The target is a hemerythrin-like domain-containing protein from Cyanophyceae.

Target sequence: MSFDMYSGNLHDAIHPHEEYLLAIAANAPKKYPELTALRDRFYDDPRISVEQCDALLHELIDLLSDHVNKNDIISVNLISRLLSFFSLARRSDRAIVCKSD

Starting antibody Fv, numbered sequentially along each chain: VH: DVQLQESGPSLVKPSQTLSLTCSVTGDSISSGAWSWIRKFPGNRLEYMGFVSSNRSTYYNPSLKSRISITRDTSKNQYYLDLNSVTTEDTATYYCANGFLEYWGQGTLVTVSA VL: DIVLTQSPATLSVTPGNSVSLSCRASQSIFKALHWYQQKSHESPRLLIKYANILASGIPSRFSGSGSGTDFTLSINSVETEDFGMYFCQQHYNKPWTFGGGTKLEIK

Folding the sequences together gives this model.
Amino acid sequence: MSFDMYSGNLHDAIHPHEEYLLAIAANAPKKYPELTALRDRFYDDPRISVEQCDALLHELIDLLSDHVNKNDIISVNLISRLLSFFSLARRSDRAIVCKSD
Amino acid sequence: DVQLQESGPSLVKPSQTLSLTCSVTGDSISSGAWSWIRKFPGNRLEYMGFVSSNRSTYYNPSLKSRISITRDTSKNQYYLDLNSVTTEDTATYYCANGFLEYWGQGTLVTVSA
Amino acid sequence: DIVLTQSPATLSVTPGNSVSLSCRASQSIFKALHWYQQKSHESPRLLIKYANILASGIPSRFSGSGSGTDFTLSINSVETEDFGMYFCQQHYNKPWTFGGGTKLEIK
Repeated sequence: MSFDMYSGNLHDAIHPHEEYLLAIAANAPKKYPELTALRDRFYDDPRISVEQCDALLHELIDLLSDHVNKNDIISVNLISRLLSFFSLARRSDRAIVCKSD
Repeated sequence: DVQLQESGPSLVKPSQTLSLTCSVTGDSISSGAWSWIRKFPGNRLEYMGFVSSNRSTYYNPSLKSRISITRDTSKNQYYLDLNSVTTEDTATYYCANGFLEYWGQGTLVTVSA
Repeated sequence: DIVLTQSPATLSVTPGNSVSLSCRASQSIFKALHWYQQKSHESPRLLIKYANILASGIPSRFSGSGSGTDFTLSINSVETEDFGMYFCQQHYNKPWTFGGGTKLEIK
């Protein structure tokens, strides 16, 4: 079961073993308010607006920097993959549709 | 501070429906998933299911069609209905949020004739 | 269903000593394993999420480790308020399941 994200034909997912990243962000909700909000709505089939996508990109860049400094390769690869998805989705100027299965 | 509190009867007869209420303060149930868990005598915990803000539900297959979890956002409450109970449904029932980070105090429900 | 087997069932310890509690999963759950403490007449309290992430407000004497099938909760220098039940829980596949618990008691 995964958390699927769609922007037109573009797709990525947060798989069960990847969910820990959102839990890390939620331990610092003032630093990562949009990642925390996404986690709070995880089972709600949320939509991510263009404005929320911009904020998530900023937060993911900050989160990436922290994990590069910690030499956490697994998390760095995951954050980088998500950054790629949100960056491409942002260019299409439409909301991201999420499905939790 | 998110707080959850269970309420309902402490004694239910076999074959009846067990109905419990979870009252939530400090957060709105209009967002997120809201869960029920029970703890049997002997310390065995069982995840029962959740209801999400879009009224989607998940129910443990062990409970099949006996369980219903619903919500009333205007009261900031959500509910458990467990049909056709037996003495094996005697347990302490907890409500909790979707990631099981915030739990109610628990309420003991005894099923006995 | 994913079965979580906790051992030992009961662990007696003198305050000040350190202990480790085991949780073994019937299949790989990666790091999707959480630890809870439950004292008598209280609700469960989240201690560790995703095998090794300390939950907010939990003392640093608690730590978790493991991935795959074998997980450990460690308590460094047990304090008197730490006695009670400890449960592991998996959030990898539904239905989400709990271990049978380990009772931590005073020696």

The structures and the effect of every sequence change are inferred from computation, and none has been measured.

## Trial 1: Asn54Lys/Tyr92Leu

Heavy-chain Asn54, in CDR-H2, touches target Asp44 and hydrogen-bonds to Asp45, while light-chain Tyr92, in CDR-L3, rests on target Pro16. Once Asn54Lys/Tyr92Leu is made, the predicted interaction is strengthened, and the variant becomes the current lead. Leu92 covers both Pro16 and His17, which may outweigh a lost hydrogen bond from light-chain His91 to target Tyr43. Lys54 finds no lasting partner, though its charge could suit the nearby aspartates.

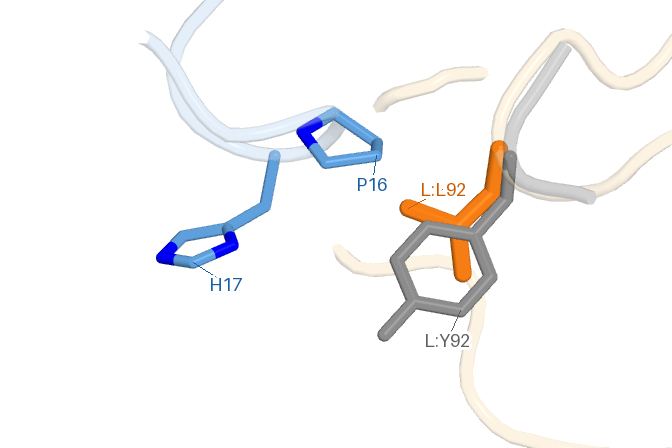
Light-chain Tyr92Leu beside target Pro16 and His17, with the old side chain gray, the new one orange and target residues blue. In every panel, a dashed line is a polar contact in that particular model; the description keeps to bonds found in a majority of the models.

## Trial 2: Gly32Tyr/Ser53His/Tyr50His

The heavy-chain Gly32 backbone and Ser53 both hydrogen-bond to target Asp44; light-chain Tyr50 lies against target Glu19, Tyr20 and Ala23. With Gly32Tyr/Ser53His/Tyr50His, predicted binding deteriorates sharply relative to the current lead. No reliable complex emerges, so crowding around Asp44 and poorer coverage of the helix are only conjectures.

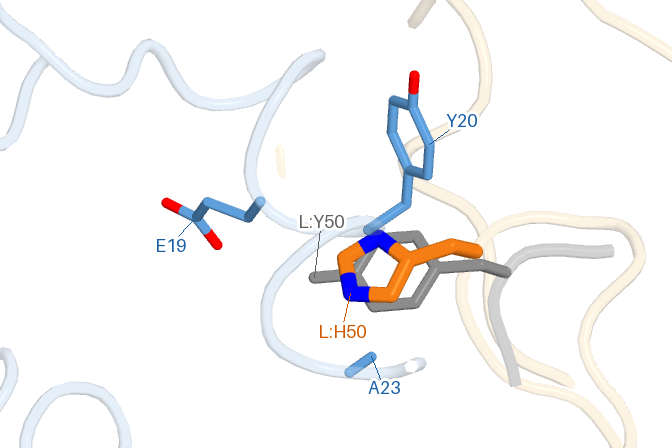
Light-chain Tyr50His with target Glu19, Tyr20 and Ala23.

## Trial 3: Ser31Thr/Phe50Trp/Lys94Asn

Heavy-chain Ser31 grazes target Arg41 and Asp44, and heavy-chain Phe50 meets target Tyr43. Light-chain Lys94 touches target Met1 and hydrogen-bonds to the backbone of target Asp101. For Ser31Thr/Phe50Trp/Lys94Asn, the computed result is a loss in binding against the current lead. Thr31 and Trp50 keep the old contacts, but the shorter Asn94 reaches neither partner, a plausible cost. Heavy-chain Phe99 also leaves target Phe42, and light-chain Trp96 leaves Tyr43.

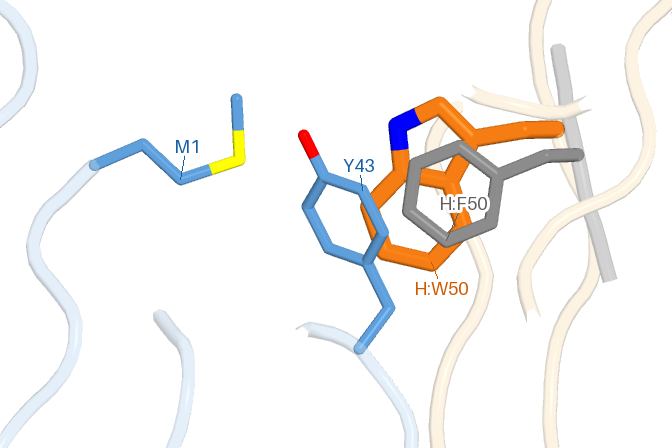
Heavy-chain Phe50Trp with target Met1 and Tyr43.

## Trial 4: Ser56Arg/Phe30Tyr/Ala32Asn

Heavy-chain Ser56 brushes target Tyr43, light-chain Phe30 rests on target His17, and light-chain Ala32 has no regular partner. Ser56Arg/Phe30Tyr/Ala32Asn strengthens the modelled interaction, and all three mutations are carried forward. Arg56 forms salt bridges with target Asp45 and Asp101, Tyr30 stays on His17, and Asn32 hydrogen-bonds to the backbone of target Pro16. These polar links probably repay several lost contacts, including the light-chain Lys94 bond to Asp101.

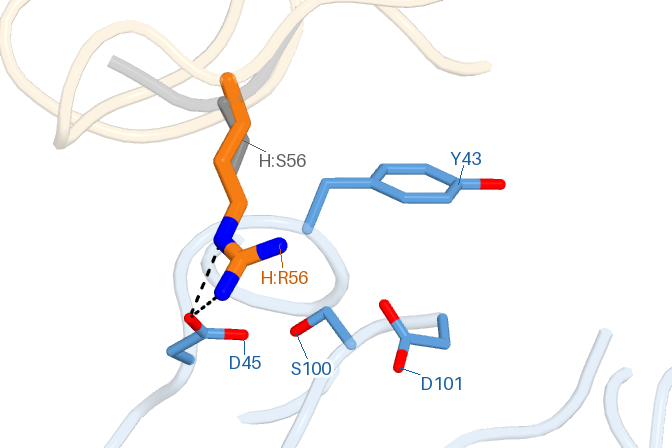
Heavy-chain Ser56Arg among target Tyr43, Asp45, Ser100 and Asp101.

## Trial 5: Arg56Gln/Leu92Val

Heavy-chain Arg56 bridges target Asp45 and Asp101, and light-chain Leu92 covers target Pro16 and His17. Under Arg56Gln/Leu92Val, expected binding falls far below that of the current lead. Neutral Gln56 hydrogen-bonds to Asp45 but cannot form salt bridges, and the shorter Val92 merely skims target Met1. Lost charge pairing and lost packing may both contribute.

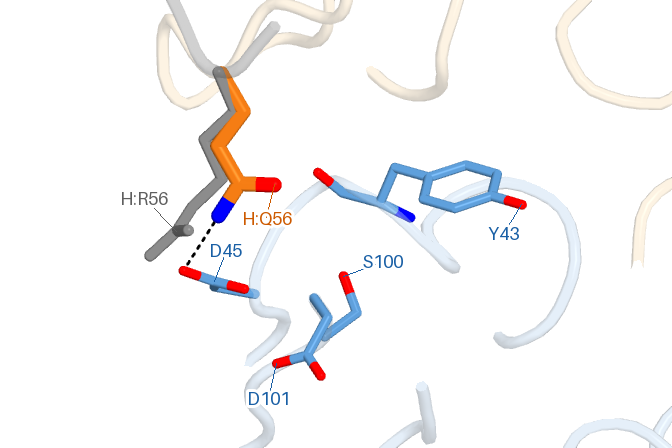
Heavy-chain Arg56Gln among target Tyr43, Asp45, Ser100 and Asp101.

## Trial 6: Ser53Pro/Phe99Trp/Tyr30Glu

Heavy-chain Ser53 hydrogen-bonds to target Asp44 through both backbone and side chain. Heavy-chain Phe99, in CDR-H3, contacts target Arg39 and Tyr43, and light-chain Tyr30 meets target His17. The prediction for Ser53Pro/Phe99Trp/Tyr30Glu is a large loss in binding against the current lead. Trp99 adds target Glu19, Phe42 and a bond to the Arg39 backbone, while Glu30 stays on His17. Proline, however, has neither a backbone NH nor a hydroxyl, and the loss of both bonds to Asp44 may outweigh the added contacts.

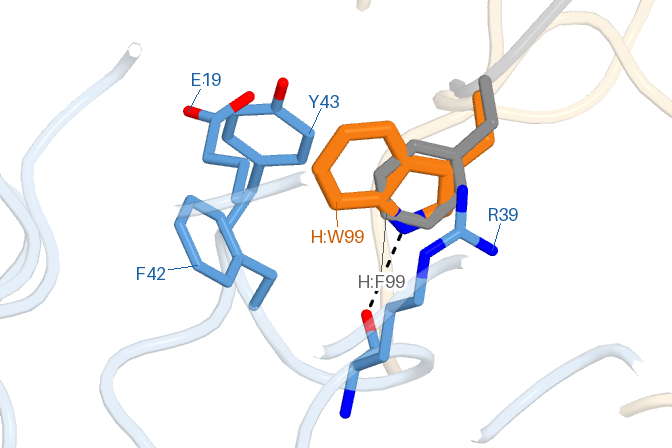
Heavy-chain Phe99Trp among target Glu19, Arg39, Phe42 and Tyr43.

## Trial 7: Ser52Met/Asn32Thr

Heavy-chain Ser52 touches target Tyr43 and hydrogen-bonds to its backbone; light-chain Asn32 bonds to the backbone of target Pro16. Once Ser52Met/Asn32Thr is made, the predicted interaction is weaker than in the current lead. Met52 still touches Tyr43 and Thr32 meets target His17, but both hydrogen bonds vanish. So does the one from heavy-chain Ser53 to target Asp44, suggesting that the larger methionine disturbs its loop.

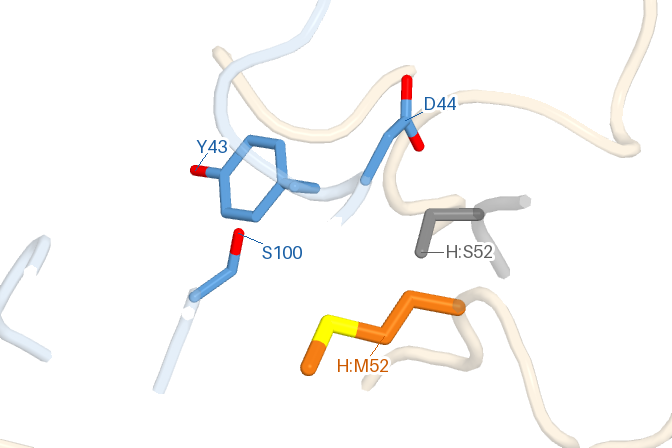
Heavy-chain Ser52Met near target Tyr43, Asp44 and Ser100.

## Trial 8: Tyr50Ile/Trp96Phe

In the light chain, Tyr50 spans target Glu19, Tyr20 and Ala23, while Trp96 only grazes target Tyr43. With Tyr50Ile/Trp96Phe, modelled binding deteriorates greatly relative to the current lead. Phe96 remains marginal, whereas Ile50 keeps Tyr20 and Ala23 but gives up Glu19. Tyrosine's broad ring and polar tip probably suit this partly charged helix better.

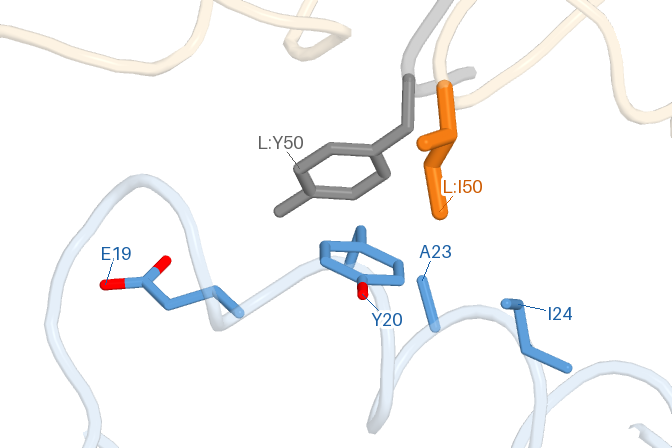
Light-chain Tyr50Ile against target Glu19, Tyr20, Ala23 and Ile24.

## Trial 9: Ser31Ala/Phe99Ile/Ile53Thr

Heavy-chain Ser31 sits at the edge of target Asp44, heavy-chain Phe99 contacts target Arg39 and Tyr43, and light-chain Ile53 rests on target Ile24. For Ser31Ala/Phe99Ile/Ile53Thr, the computed result is a steep loss in binding against the current lead. The complex cannot be placed with confidence, so no contacts are available to explain it.

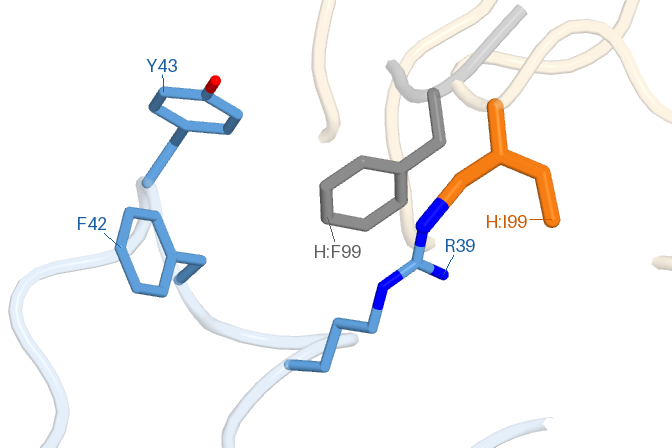
Heavy-chain Phe99Ile with target Arg39, Phe42 and Tyr43.

## Trial 10: Ser52Thr/Phe99Arg

In the heavy chain, Ser52 bonds to the backbone of target Tyr43, and Phe99 lies against target Arg39 and Tyr43. Ser52Thr/Phe99Arg strengthens the predicted interaction and gives a new current lead. Thr52 only brushes Tyr43, while Arg99 lies along Arg39 and hydrogen-bonds to its backbone despite their like charges. Heavy-chain Ser31 gains a bond to target Asp44, and heavy-chain Arg56 one to the target Ser100 backbone. The benefit may come from this wider network rather than either mutation alone.

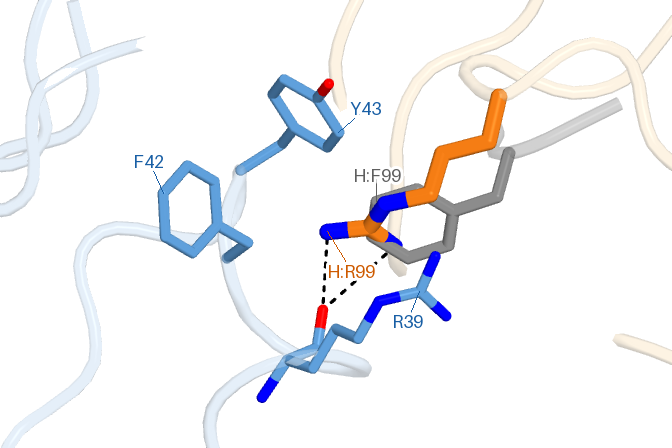
Heavy-chain Phe99Arg with target Arg39, Phe42 and Tyr43.

## Trial 11: Thr52Ile/Ile53Thr

Heavy-chain Thr52 skims target Tyr43, and light-chain Ile53 covers target Ala23 and Ile24. Under Thr52Ile/Ile53Thr, expected binding drops far below that of the current lead. Ile52 presses on Tyr43, but heavy-chain Ser53 loses its bond to target Asp44. Light-chain Thr53 makes only glancing contact with target Ile24 and Asn27, and is probably too small and polar for the hydrophobic patch.

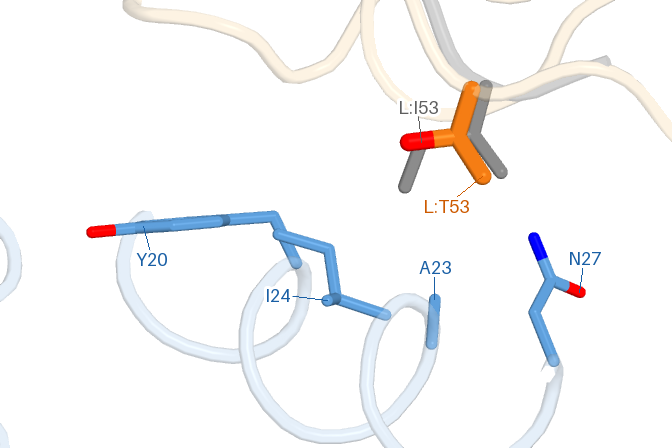
Light-chain Ile53Thr near target Tyr20, Ala23, Ile24 and Asn27.

## Trial 12: Tyr50Phe/Ile53Arg

Light-chain Tyr50 and Ile53 together cover target Glu19, Tyr20, Ala23 and Ile24. The prediction for Tyr50Phe/Ile53Arg is a large loss in binding against the current lead. The antibody shifts: Phe50 moves to target Ala26 and Asn27, while Arg53 bonds to the Ala26 backbone and touches Pro29. Heavy-chain Arg56 also loses its salt bridge to target Asp45, suggesting that the original pair helps position the whole Fv.

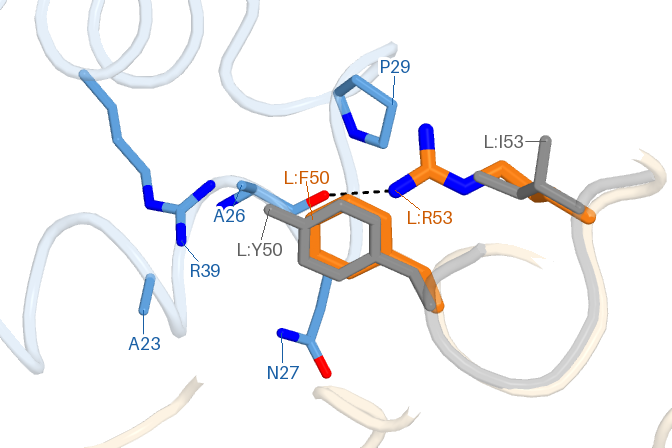
Light-chain Tyr50Phe/Ile53Arg with target Ala23, Ala26, Asn27, Pro29 and Arg39, the old binder laid onto the new pose.

## Trial 13: Thr52Leu/Ile53Thr

Heavy-chain Thr52 lightly touches target Tyr43, and light-chain Ile53 sits on target Ala23 and Ile24. Once Thr52Leu/Ile53Thr is made, the modelled interaction is severely undermined relative to the current lead. Leu52 packs against Tyr43, heavy-chain Lys54 leaves target Asp45, and Thr53 again loosens from the helix. The recurring threonine is suspect, but bulk at heavy-chain position 52 could also be responsible.

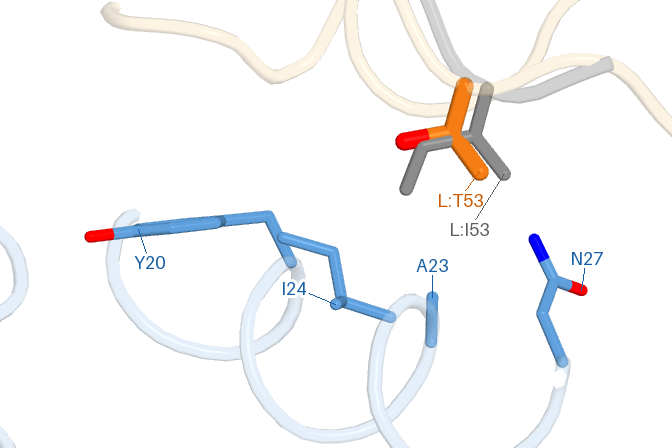
Light-chain Ile53Thr with target Tyr20, Ala23, Ile24 and Asn27.

## Trial 14: Tyr50Arg/Ile53Leu

In CDR-L2, light-chain Tyr50 meets target Glu19, Tyr20 and Ala23, and Ile53 meets Ala23 and Ile24. With Tyr50Arg/Ile53Leu, predicted binding deteriorates sharply from the current lead. Arginine might in principle pair with Glu19, but no dependable arrangement is found, and the cause remains unresolved.

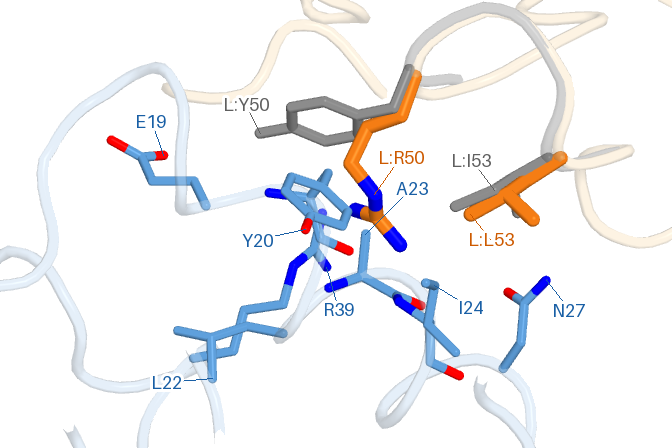
Light-chain Tyr50Arg/Ile53Leu laid onto the earlier design's pose, with target Glu19, Tyr20, Leu22, Ala23, Ile24, Asn27 and Arg39.

## Trial 15: Lys31Leu/Trp96Tyr

Neither light-chain Lys31 nor Trp96 has a persistent target contact in the current lead. For Lys31Leu/Trp96Tyr, the computed result is a gain in binding, and both mutations are kept. Leu31 settles against target Tyr20, while Tyr96 stays unengaged. Nonpolar packing on that aromatic ring is the likelier explanation, although neither mutation is tried alone.

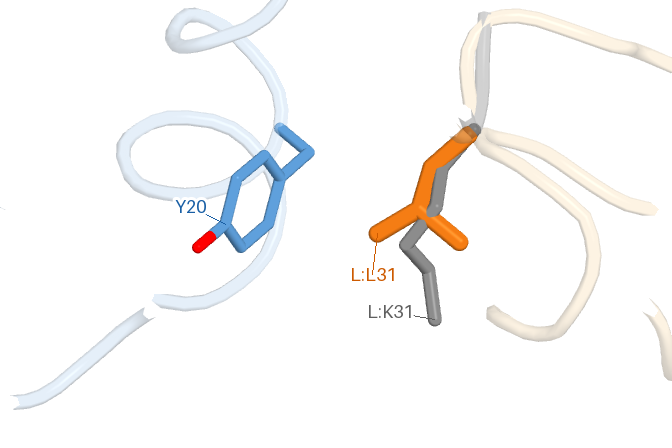
Light-chain Lys31Leu beside target Tyr20.

## What the predictions favor

The best design overall comes from trial 15. It carries heavy-chain Ser52Thr/Asn54Lys/Ser56Arg/Phe99Arg and light-chain Phe30Tyr/Lys31Leu/Ala32Asn/Tyr92Leu/Trp96Tyr. Its interface is modelled with confidence, and its predicted binding is far better than at the start.

Final sequence: VH: DVQLQESGPSLVKPSQTLSLTCSVTGDSISSGAWSWIRKFPGNRLEYMGFVTSKRRTYYNPSLKSRISITRDTSKNQYYLDLNSVTTEDTATYYCANGRLEYWGQGTLVTVSA VL: DIVLTQSPATLSVTPGNSVSLSCRASQSIYLNLHWYQQKSHESPRLLIKYANILASGIPSRFSGSGSGTDFTLSINSVETEDFGMYFCQQHLNKPYTFGGGTKLEIK

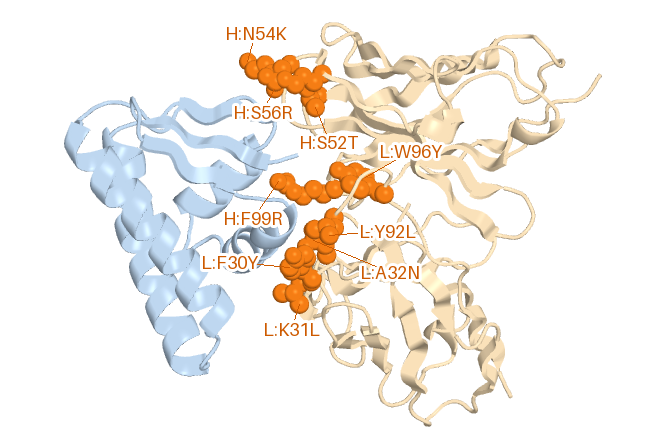
The whole final complex, with the target pale blue, the binder pale orange and side chains that differ from the start as orange spheres.

Along the target helix from Pro16 to Asn27, the predictions favor aromatic and aliphatic cover from the light chain: Tyr30 and Leu92 around Pro16 and His17, Leu31 on Tyr20, and Tyr50 and Ile53 across Glu19 to Ile24. Polar light-chain Asn32 and Lys49 add hydrogen bonds at either end.

At the target's acidic loop, they favor small heavy-chain hydrogen-bond donors for Asp44 (Ser31, the Gly32 backbone and Ser53) and long cations for Asp45 (Lys54 and Arg56). Heavy-chain Ala33 meets target Tyr43, while target Arg39 takes a salt bridge from heavy-chain Glu101 and a backbone bond from heavy-chain Arg99.

Because mutations always come in groups, the cautions are inferences. The predictions disfavor replacing light-chain Tyr50 or Ile53, shortening light-chain Leu92 or Lys94, neutralizing heavy-chain Arg56, placing a large hydrophobic side chain at heavy-chain position 52, and disturbing the hydrogen bonds to target Asp44.